# Side-chain swaps in a minibinder against a bacterial acyl-CoA thioesterase

Target, a bacterial acyl-CoA thioesterase: MTDLEKAREFFGKDTYASETTGIVIEEVAEHYAVCSLAITAAHKNAYGGVMGGAIFTLADYTFAVASNFNSVQTVSVSSNISFIGAAKGTKLTARSSLIKDGRSTCLYSIEINDELGTKVAFVTINGMKLAR

Starting binder: QDFYSMSPKEKFEFLKQLMRERLEEEEEEDEDDEDDRAQLRQMLQQFQRALDEAEDEEDGEAFLANKAFAFN

This is the structural model for those sequences.
């Protein structure tokens, strides 16, 4: 099985992210993940804006894949999300970047953009490794 | 007991204890170890603050559950 197939099989068990929210893993590599979310009416508030919770769920799932795939169990401890702009397109993409990999902790950023290039959110997540 | 089966309070206490244990290990004299240890100290301080605040809350378990929501 490819790494992507393995990641989809394992992290697909997070059904709130993979089924209810509908997040798809697009890429996976060591300390790296790209996930996407097709925007539907279910993701929008009564005023038509994409719910911040959906955007955060996309970021959190992307962190989980990037930090845990073929690695030690890692949990997020603190997350900060900055909502930059409203999505204009129909698909959100979250791309992780490893900022620091420590013996016990890690720090990732997740950039969320739509397919039109709109910058939607920027997230930082501090993780704690449960094993070494 | 695996981490995700723990109650919110148990998760906070487990992570707090793990951070303390990691900080009690012998220091290495390099920048990466210093950065990691600084992050652990910051996390430990925040966890102790959350546990202290929960003692002052009418429903401390609900308070911690809301903070533990982000543990993933």
């Amino acid at each position: 099985m490819t790494d992507l197939e393995k990641a989809r099989e394992f992290f697909g068990k997070d059904t709130y992210a993979s089924e209810t929210t509908g997040i798809v893993i697009e890429e996976v590599a060591e300390h790296y993940a790209v996930c996407s979310l097709a925007i539907t009416a279910a993701h929008k508030n009564a005023y038509g804006g994409v719910m911040g919770g959906a955007i955060f769920t996309l970021a959190d799932y992307t962190f989980a894949v990037a930090s845990n795939f073929n690695s030690v169990q890692t949990v997020s401890v603190s997350s900060n999300i900055s909502f930059i702009g409203a999505a204009k397109g129909t698909k959100l993409t979250a791309r992780s970047s490893l900022i620091k990999d420590g013996r016990s902790t890690c720090l990732y950023s997740i950039e969320i953009n739509d397919e039109l290039g709109t910058k939607v959110a920027f997230v930082t997540i501090n993780g704690m490794k449960l094993a070494r | 007991q695996d981490f995700y089966s723990m109650s919110p309070k148990e998760k906070f206490e487990f992570l707090k204890q793990l951070m303390r244990e990691r900080l009690e290990e012998e220091e290495e004299e390099d920048e990466d170890d210093e950065d990691d240890r600084a992050q652990l100290r910051q996390m430990l301080q925040q966890f102790q603050r959350a546990l202290d605040e929960a003692e002052d809350e009418e429903d401390g378990e609900a308070f911690l559950a809301n903070k533990a929501f982000a543990f993933n």

The structures described here are predictions, and every binding outcome was computed from them rather than measured.

1. The first variant combined E25G, D36N and M43I. Predicted affinity fell sharply, and the binder could no longer be placed reliably. In the starting design, binder Glu25 formed a salt bridge with target Arg132, and binder Met43 lay against target Val77 and Thr105. Binder Asp36 hydrogen-bonded to the target backbone at Ser104 and Thr105, and to the Thr105 side chain. Any of the swaps could have done the damage, and the starting design remained the baseline.

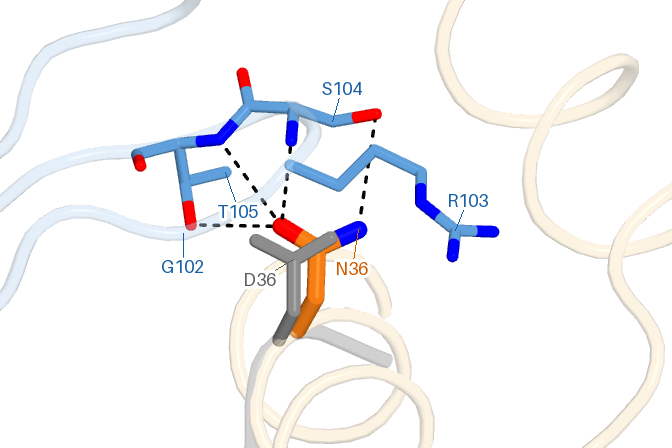
D36N beside target Gly102, Arg103, Ser104 and Thr105, with the old side chain gray, the new one orange and the target residues blue. Each close-up shows one of several predicted models, with close polar atoms joined by dashes; the discussion ignores those that don't recur across predictions.

2. Against the baseline, E25R was predicted to give a poorer binder. The swap, in the first helix, replaced the salt bridge to target Arg132 with a close approach of positive charges, so repulsion is the likely cause. Binder Glu26 and Glu29 picked up contacts with target Arg103, but binder Asp32 and Asp35 lost their bridges to target Lys100.

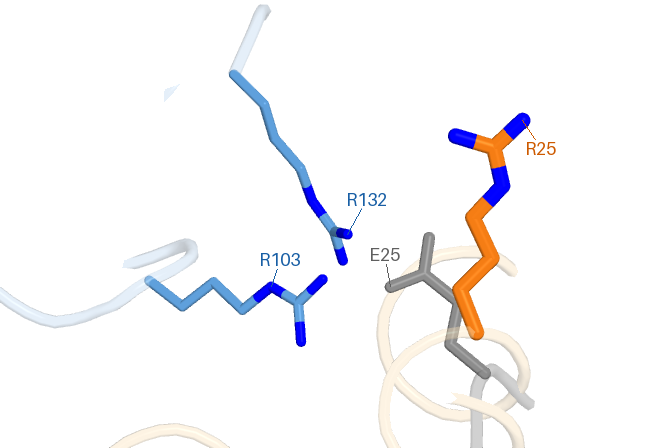
E25R with target Arg103 and Arg132.

3. The variant carrying R22K, F47E and F71L was computed to be strongly affinity-reducing, and it gave no trustworthy complex. Binder Arg22 had hydrogen-bonded to target Ser104 and the Lys129 backbone, while both phenylalanines had rested on target Val77. A carboxylate beside that valine looks costly, although the swaps cannot be separated here.

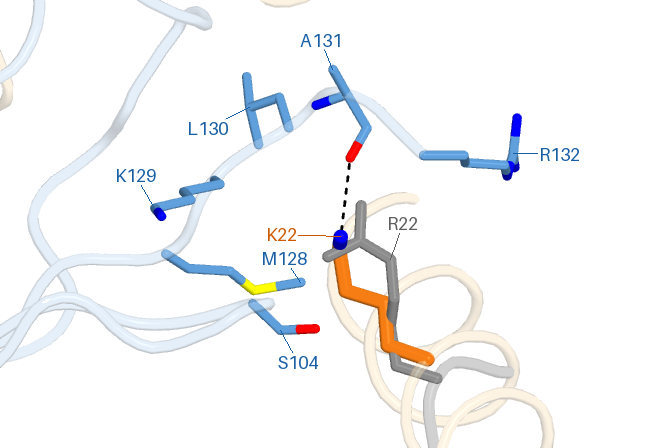
R22K with target Ser104 and the stretch from Met128 to Arg132.

4. Next came M19A. Predicted affinity improved, and this variant became the baseline. Met19, in the binder's first helix, had leaned on target Met128, which the alanine only grazed. Binder Arg22 also came off Met128, while Met43 and Phe47 of the second helix gained contact with it. My reading is that removing a long side chain made room for the second helix to close over this hydrophobic spot.

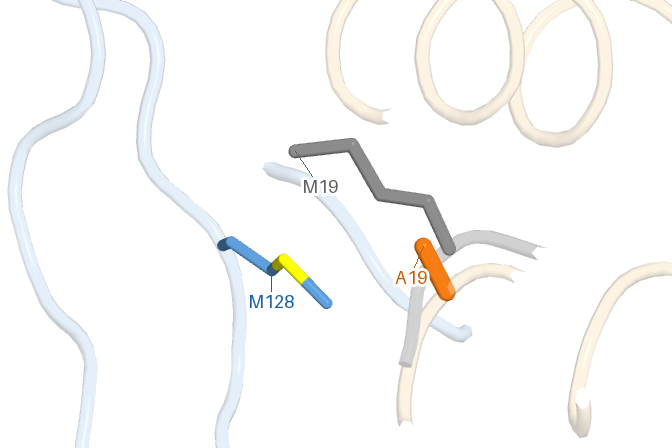
M19A beside target Met128.

5. Relative to the new baseline, R22Y, R37F and Q46M together were predicted to leave a far poorer binder. Binder Arg22 and Gln46 had hydrogen-bonded to the target backbone at Lys129 and Val77, respectively, whereas binder Arg37 had no consistent partner on the target. The variant had no dependable binding mode, so the contacts cannot say which swap was responsible.

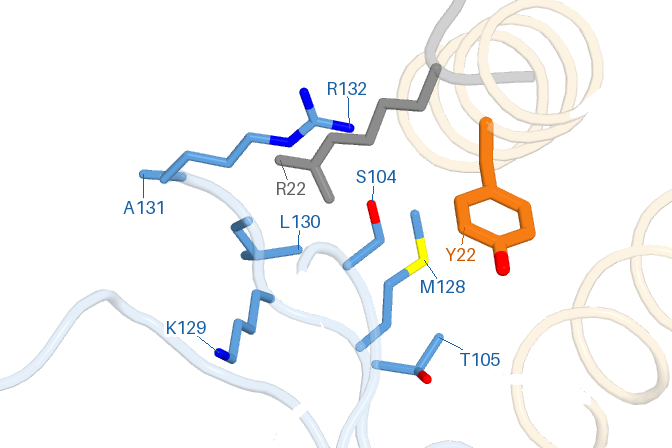
R22Y, with the variant laid onto the earlier design's pose, near target Ser104, Thr105 and Met128 to Arg132.

6. In the modelled complex, E26F was an affinity-reducing swap. Binder Glu26 had only brushed target Arg103, and the phenylalanine did little more against target Ser104. As with E25R, binder Asp32 and Asp35 lost their bridges to target Lys100, although binder Asp33 took up that lysine and Glu29 reached target Arg103. The swap probably gave up useful negative charge near a basic surface without finding anywhere to bury the ring.

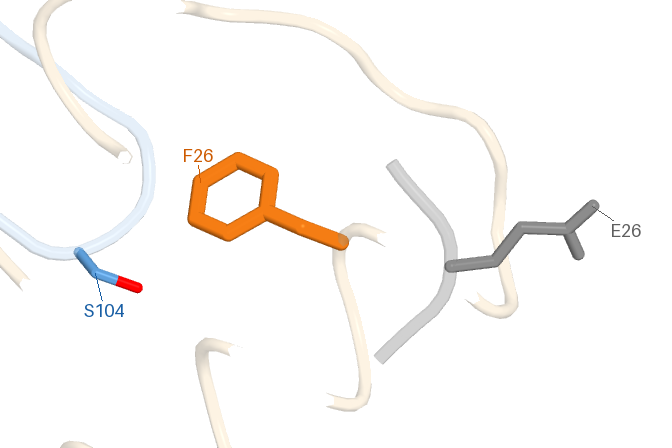
E26F near target Ser104, with the old binder laid onto the new pose.

7. With Q39T, predicted affinity held about level, and the baseline kept its glutamine. Both side chains sat against target Thr105 from the binder's second helix. A shorter, branched polar residue apparently served this contact just as well.

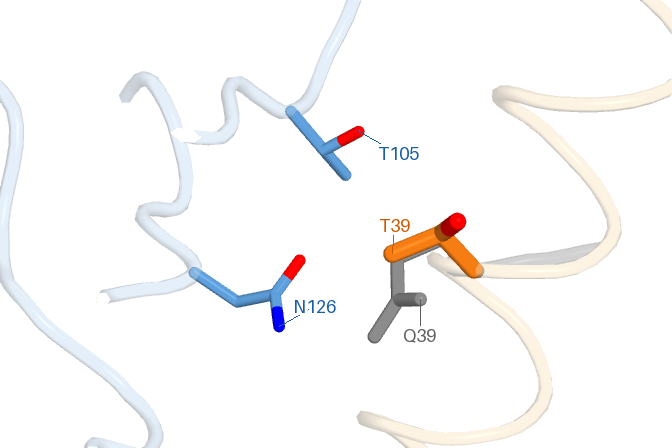
Q39T with target Thr105 and Asn126.

8. Against the baseline, A19Y was predicted to make a much poorer binder. The alanine had made only glancing contact with target Met128, and with tyrosine there no convincing complex emerged. Alanine, methionine and tyrosine thus fared progressively worse as they grew, which suggests that bulk at binder position 19 obstructs the packing around Met128.

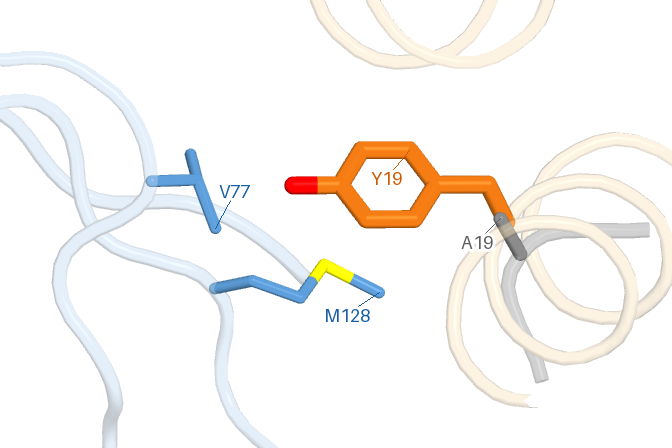
A19Y with target Val77 and Met128.

9. The D2Q variant was computed to be affinity-neutral and was not carried forward. Neither aspartate nor glutamine made a lasting target contact from this spot in the binder's N-terminal loop, so there was presumably little to gain or lose.

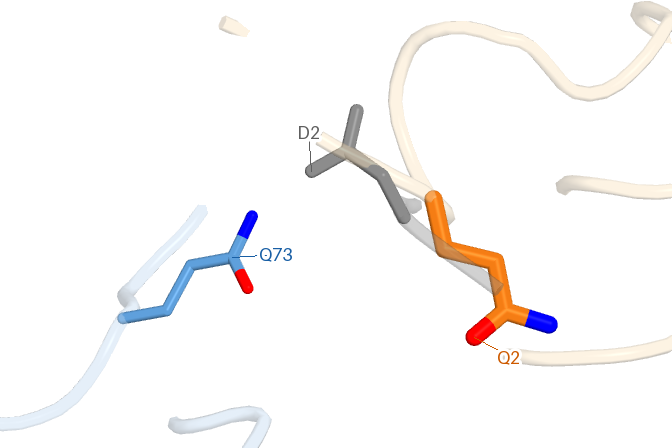
D2Q with target Gln73.

10. D32Y, D36T and Q39H were then made together. Predicted affinity dropped steeply, leaving the binder's position uncertain. In the baseline, binder Asp32 paired with target Lys100, binder Gln39 touched target Thr105, and binder Asp36 nestled against the target's Gly102–Ser104 loop. A carboxylate is well suited to accepting backbone hydrogen bonds at such a loop, so I suspect the loss of Asp36, but neither this variant nor the first isolated it.

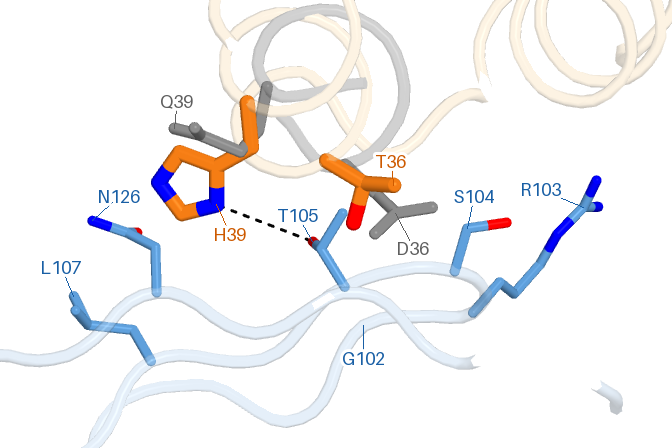
D36T and Q39H with target Gly102 to Thr105, Leu107 and Asn126.

11. Compared with the baseline, L18Y was predicted to give a weaker binder. Leu18, in the binder's first helix, lay across target Met128 and Leu130. Tyrosine kept those contacts and added hydrogen bonds to the target backbone at Lys129 and Ala131. However, binder Arg22 lost its own bond to Lys129 and its contact with target Arg132. The tyrosine seems to have competed with a neighbour for the same stretch of backbone.

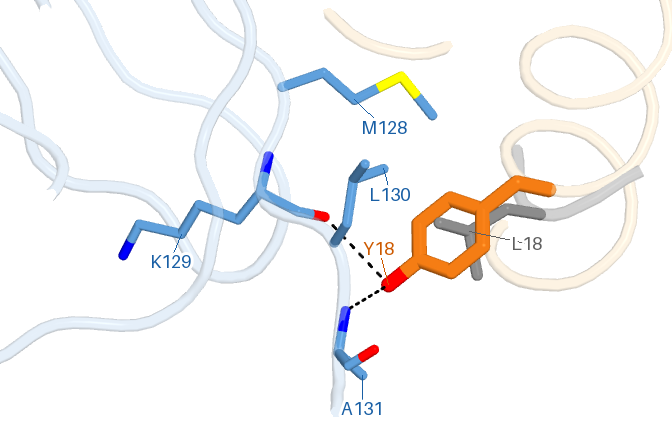
L18Y with target Met128, Lys129, Leu130 and Ala131.

12. On its own, R22K was affinity-neutral in the prediction, and the baseline stayed as it was. Lysine preserved the hydrogen bond to the target's Lys129 backbone, added one at Ala131, and lay along target Ser104 and Met128. Elsewhere, binder Glu21 gained a bridge to target Arg132, while binder Asp32 and Leu40 lost target Lys100 and Met128, respectively. This points to the phenylalanine swaps as the trouble in variant 3, though that variant still had Met19.

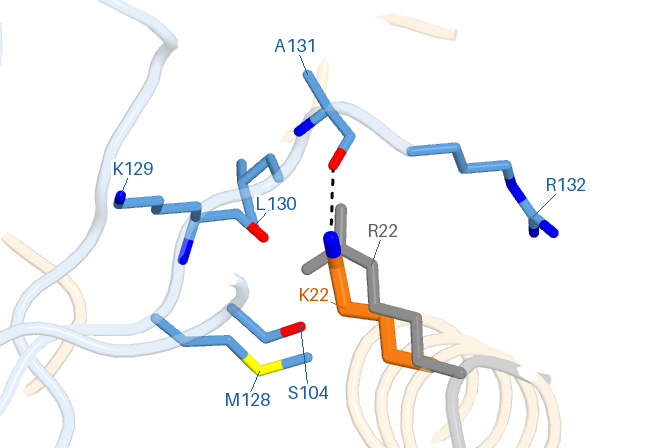
R22K beside target Ser104 and Met128 to Arg132.

13. Q46G followed. Predicted affinity was essentially maintained, and the swap was not kept. Glycine gave up the hydrogen bond from binder Gln46, in the second helix, to the backbone of target Val77 and made no regular contact in its place. That bond appears to have been worth little.

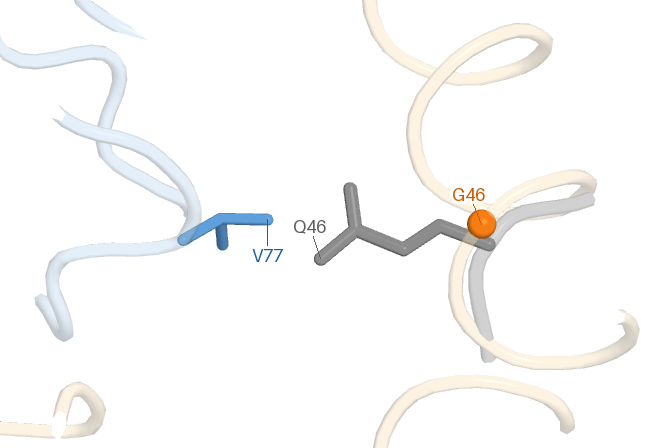
Q46G beside target Val77.

14. Against the baseline, F3W, R22Y and N72S together were predicted to make a better binder, and all were carried forward. Binder Trp3 covered target Val75 and Leu130 as phenylalanine had, although binder Tyr4 came away from Val75. Binder Tyr22 lay against target Ser104, Met128 and Arg132 and hydrogen-bonded to the backbone of Lys129 and Ala131, without the positive charge that arginine had held near Arg132. At the binder's C-terminus, Ser72 kept the hydrogen bond to target Asp60 and bonded more extensively to target Ser76. Relief of repulsion is an attractive explanation, but no swap can take the credit alone, and R22Y had also been part of variant 5.

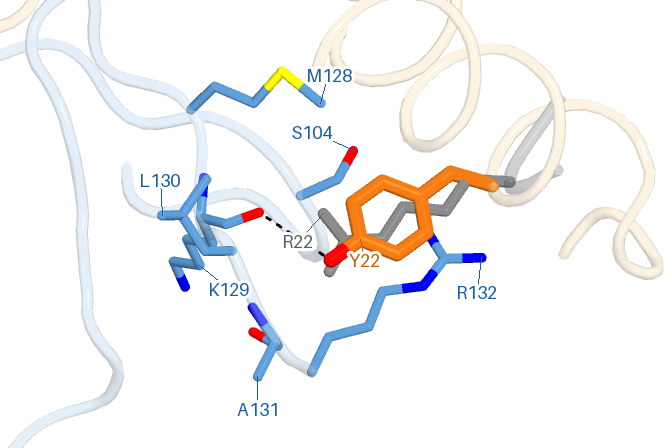
R22Y with target Ser104 and Met128 to Arg132.

15. The next swap was L18E. Predicted affinity worsened drastically, and no reliable docked arrangement remained. Binder Leu18 had covered the hydrophobic side chains of target Met128 and Leu130, where a glutamate would probably have to shed water with little in return. Taken with L18Y, this suggests that the site prefers a plain aliphatic residue.

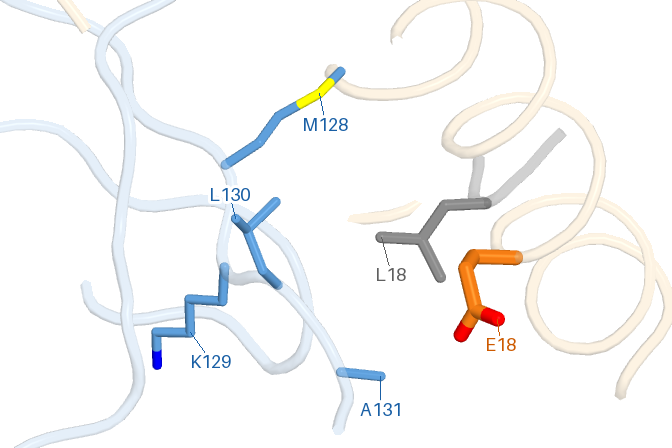
L18E with target Met128 to Ala131.

16. Set against the baseline, E26D was predicted to yield a stronger binder, and it became the new baseline. Where binder Glu26 had scarcely reached target Arg103, the aspartate formed salt bridges with both Arg103 and Arg132. The binder's other acids also changed partners: Glu29 and Glu31 replaced Glu25 at target Arg103, and Asp33 replaced Asp32 at target Lys100. Since the charge was unchanged, the gain probably came from geometry, with the shorter side chain holding its carboxylate within reach of both arginines.

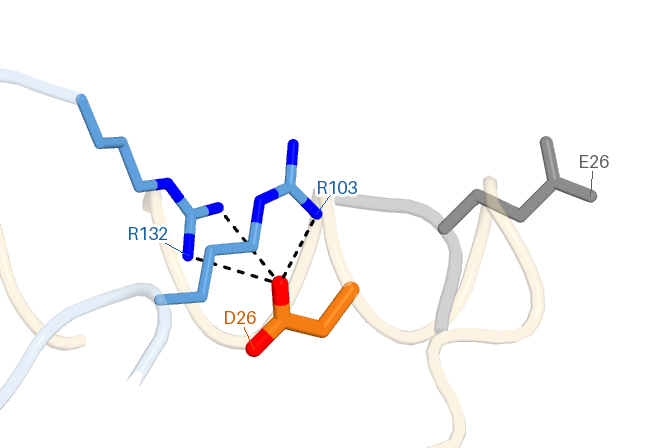
E26D with target Arg103 and Arg132.

17. The variant with Y4F, Q39H and M43E was computed to be severely affinity-reducing, and its complex was too uncertain to interpret. Binder Tyr4 had only skimmed target Gln73, and binder Gln39 had rested on target Thr105. Binder Met43, by contrast, had been tucked among target Val77, Thr105, Asn126, Gly127 and Met128. A charge in that partly hydrophobic site is the obvious suspect, although Q39H, also present in variant 10, cannot be cleared.

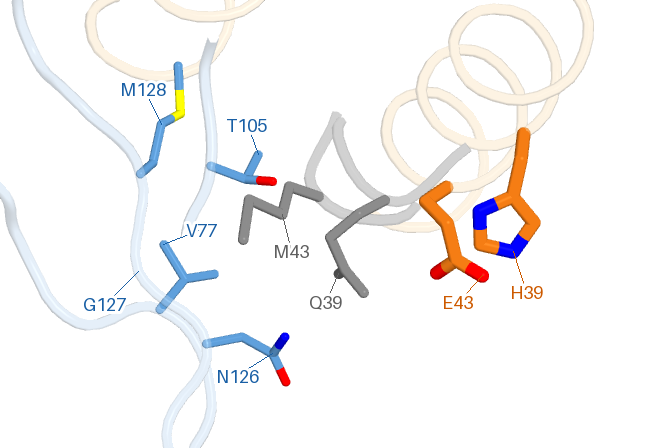
M43E and Q39H, with the variant laid onto the earlier design's pose, near target Val77, Thr105 and Asn126 to Met128.

18. D33L, M43L and A70L were made together. Predicted affinity worsened, and the baseline stood. Binder Leu33 traded the salt bridge with target Lys100 for contact with target Arg103, which lost its bridge to binder Glu31. Binder Leu43 retained only target Val77 from the methionine's broad footprint, and binder Leu40 and Phe47 slipped off target Met128 and Val77, respectively, although binder Phe71 gained contact with Val77. Binder Leu70 kept the backbone hydrogen bond to target Ser76. Either the lost charge or the thinner packing could explain the result.

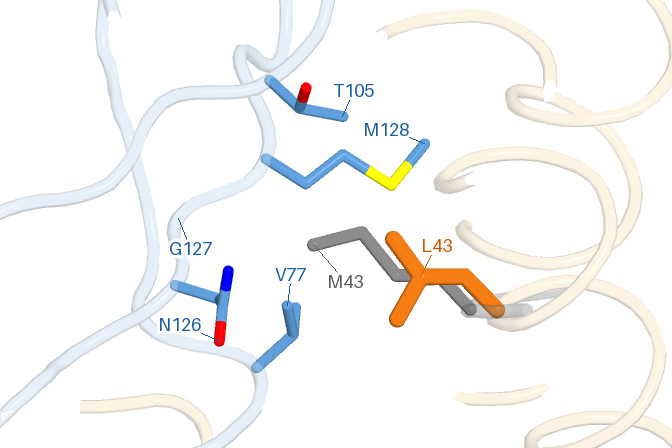
M43L with target Val77, Thr105 and Asn126 to Met128.

The best design overall was variant 16, which carried F3W, M19A, R22Y, E26D and N72S. It was predicted to bind far better than the starting design, and its interface was modelled with confidence.

Final binder: QDWYSMSPKEKFEFLKQLAREYLEEDEEEDEDDEDDRAQLRQMLQQFQRALDEAEDEEDGEAFLANKAFAFS

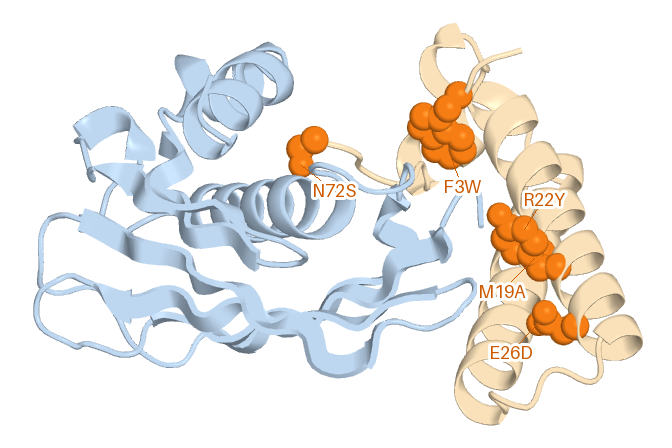
The whole final complex, with the target pale blue, the binder pale orange and the side chains that differ from the start as orange spheres.

For this target, the predictions favor a binder that fits closely over the hydrophobic surface formed by Val75, Val77, Met128 and Leu130. Binder Trp3, Leu15, Leu18, Leu40, Met43 and Phe47 supplied that cover. Single swaps supported leucine at 18 and a small residue at 19. The case for a long, flexible methionine at 43 and an aromatic ring at 47 rests on contacts and combined swaps.

Beside that surface, the predictions favor acidic side chains from binder positions 25 to 33, facing target Lys100, Arg103 and Arg132, especially glutamate at 25 and aspartate at 26. They also favor partners for the target's exposed backbone: binder Asp36 at target Ser104 and Thr105, and a long hydrogen-bond donor at binder position 22, tyrosine in the best design, at target Lys129 and Ala131. The binder's tail added polar contacts, from Ala70 to target Ser76 and from Ser72 to target Asp60. Binder positions 2, 39 and 46 tolerated the single swaps tried.

The predictions argue against bulk at binder position 19, an acid or tyrosine at 18, positive charge at 25 and an aromatic ring at 26. With less certainty, because those swaps never came alone, they also argue against replacing binder Asp36 or putting acids at 43 and 47.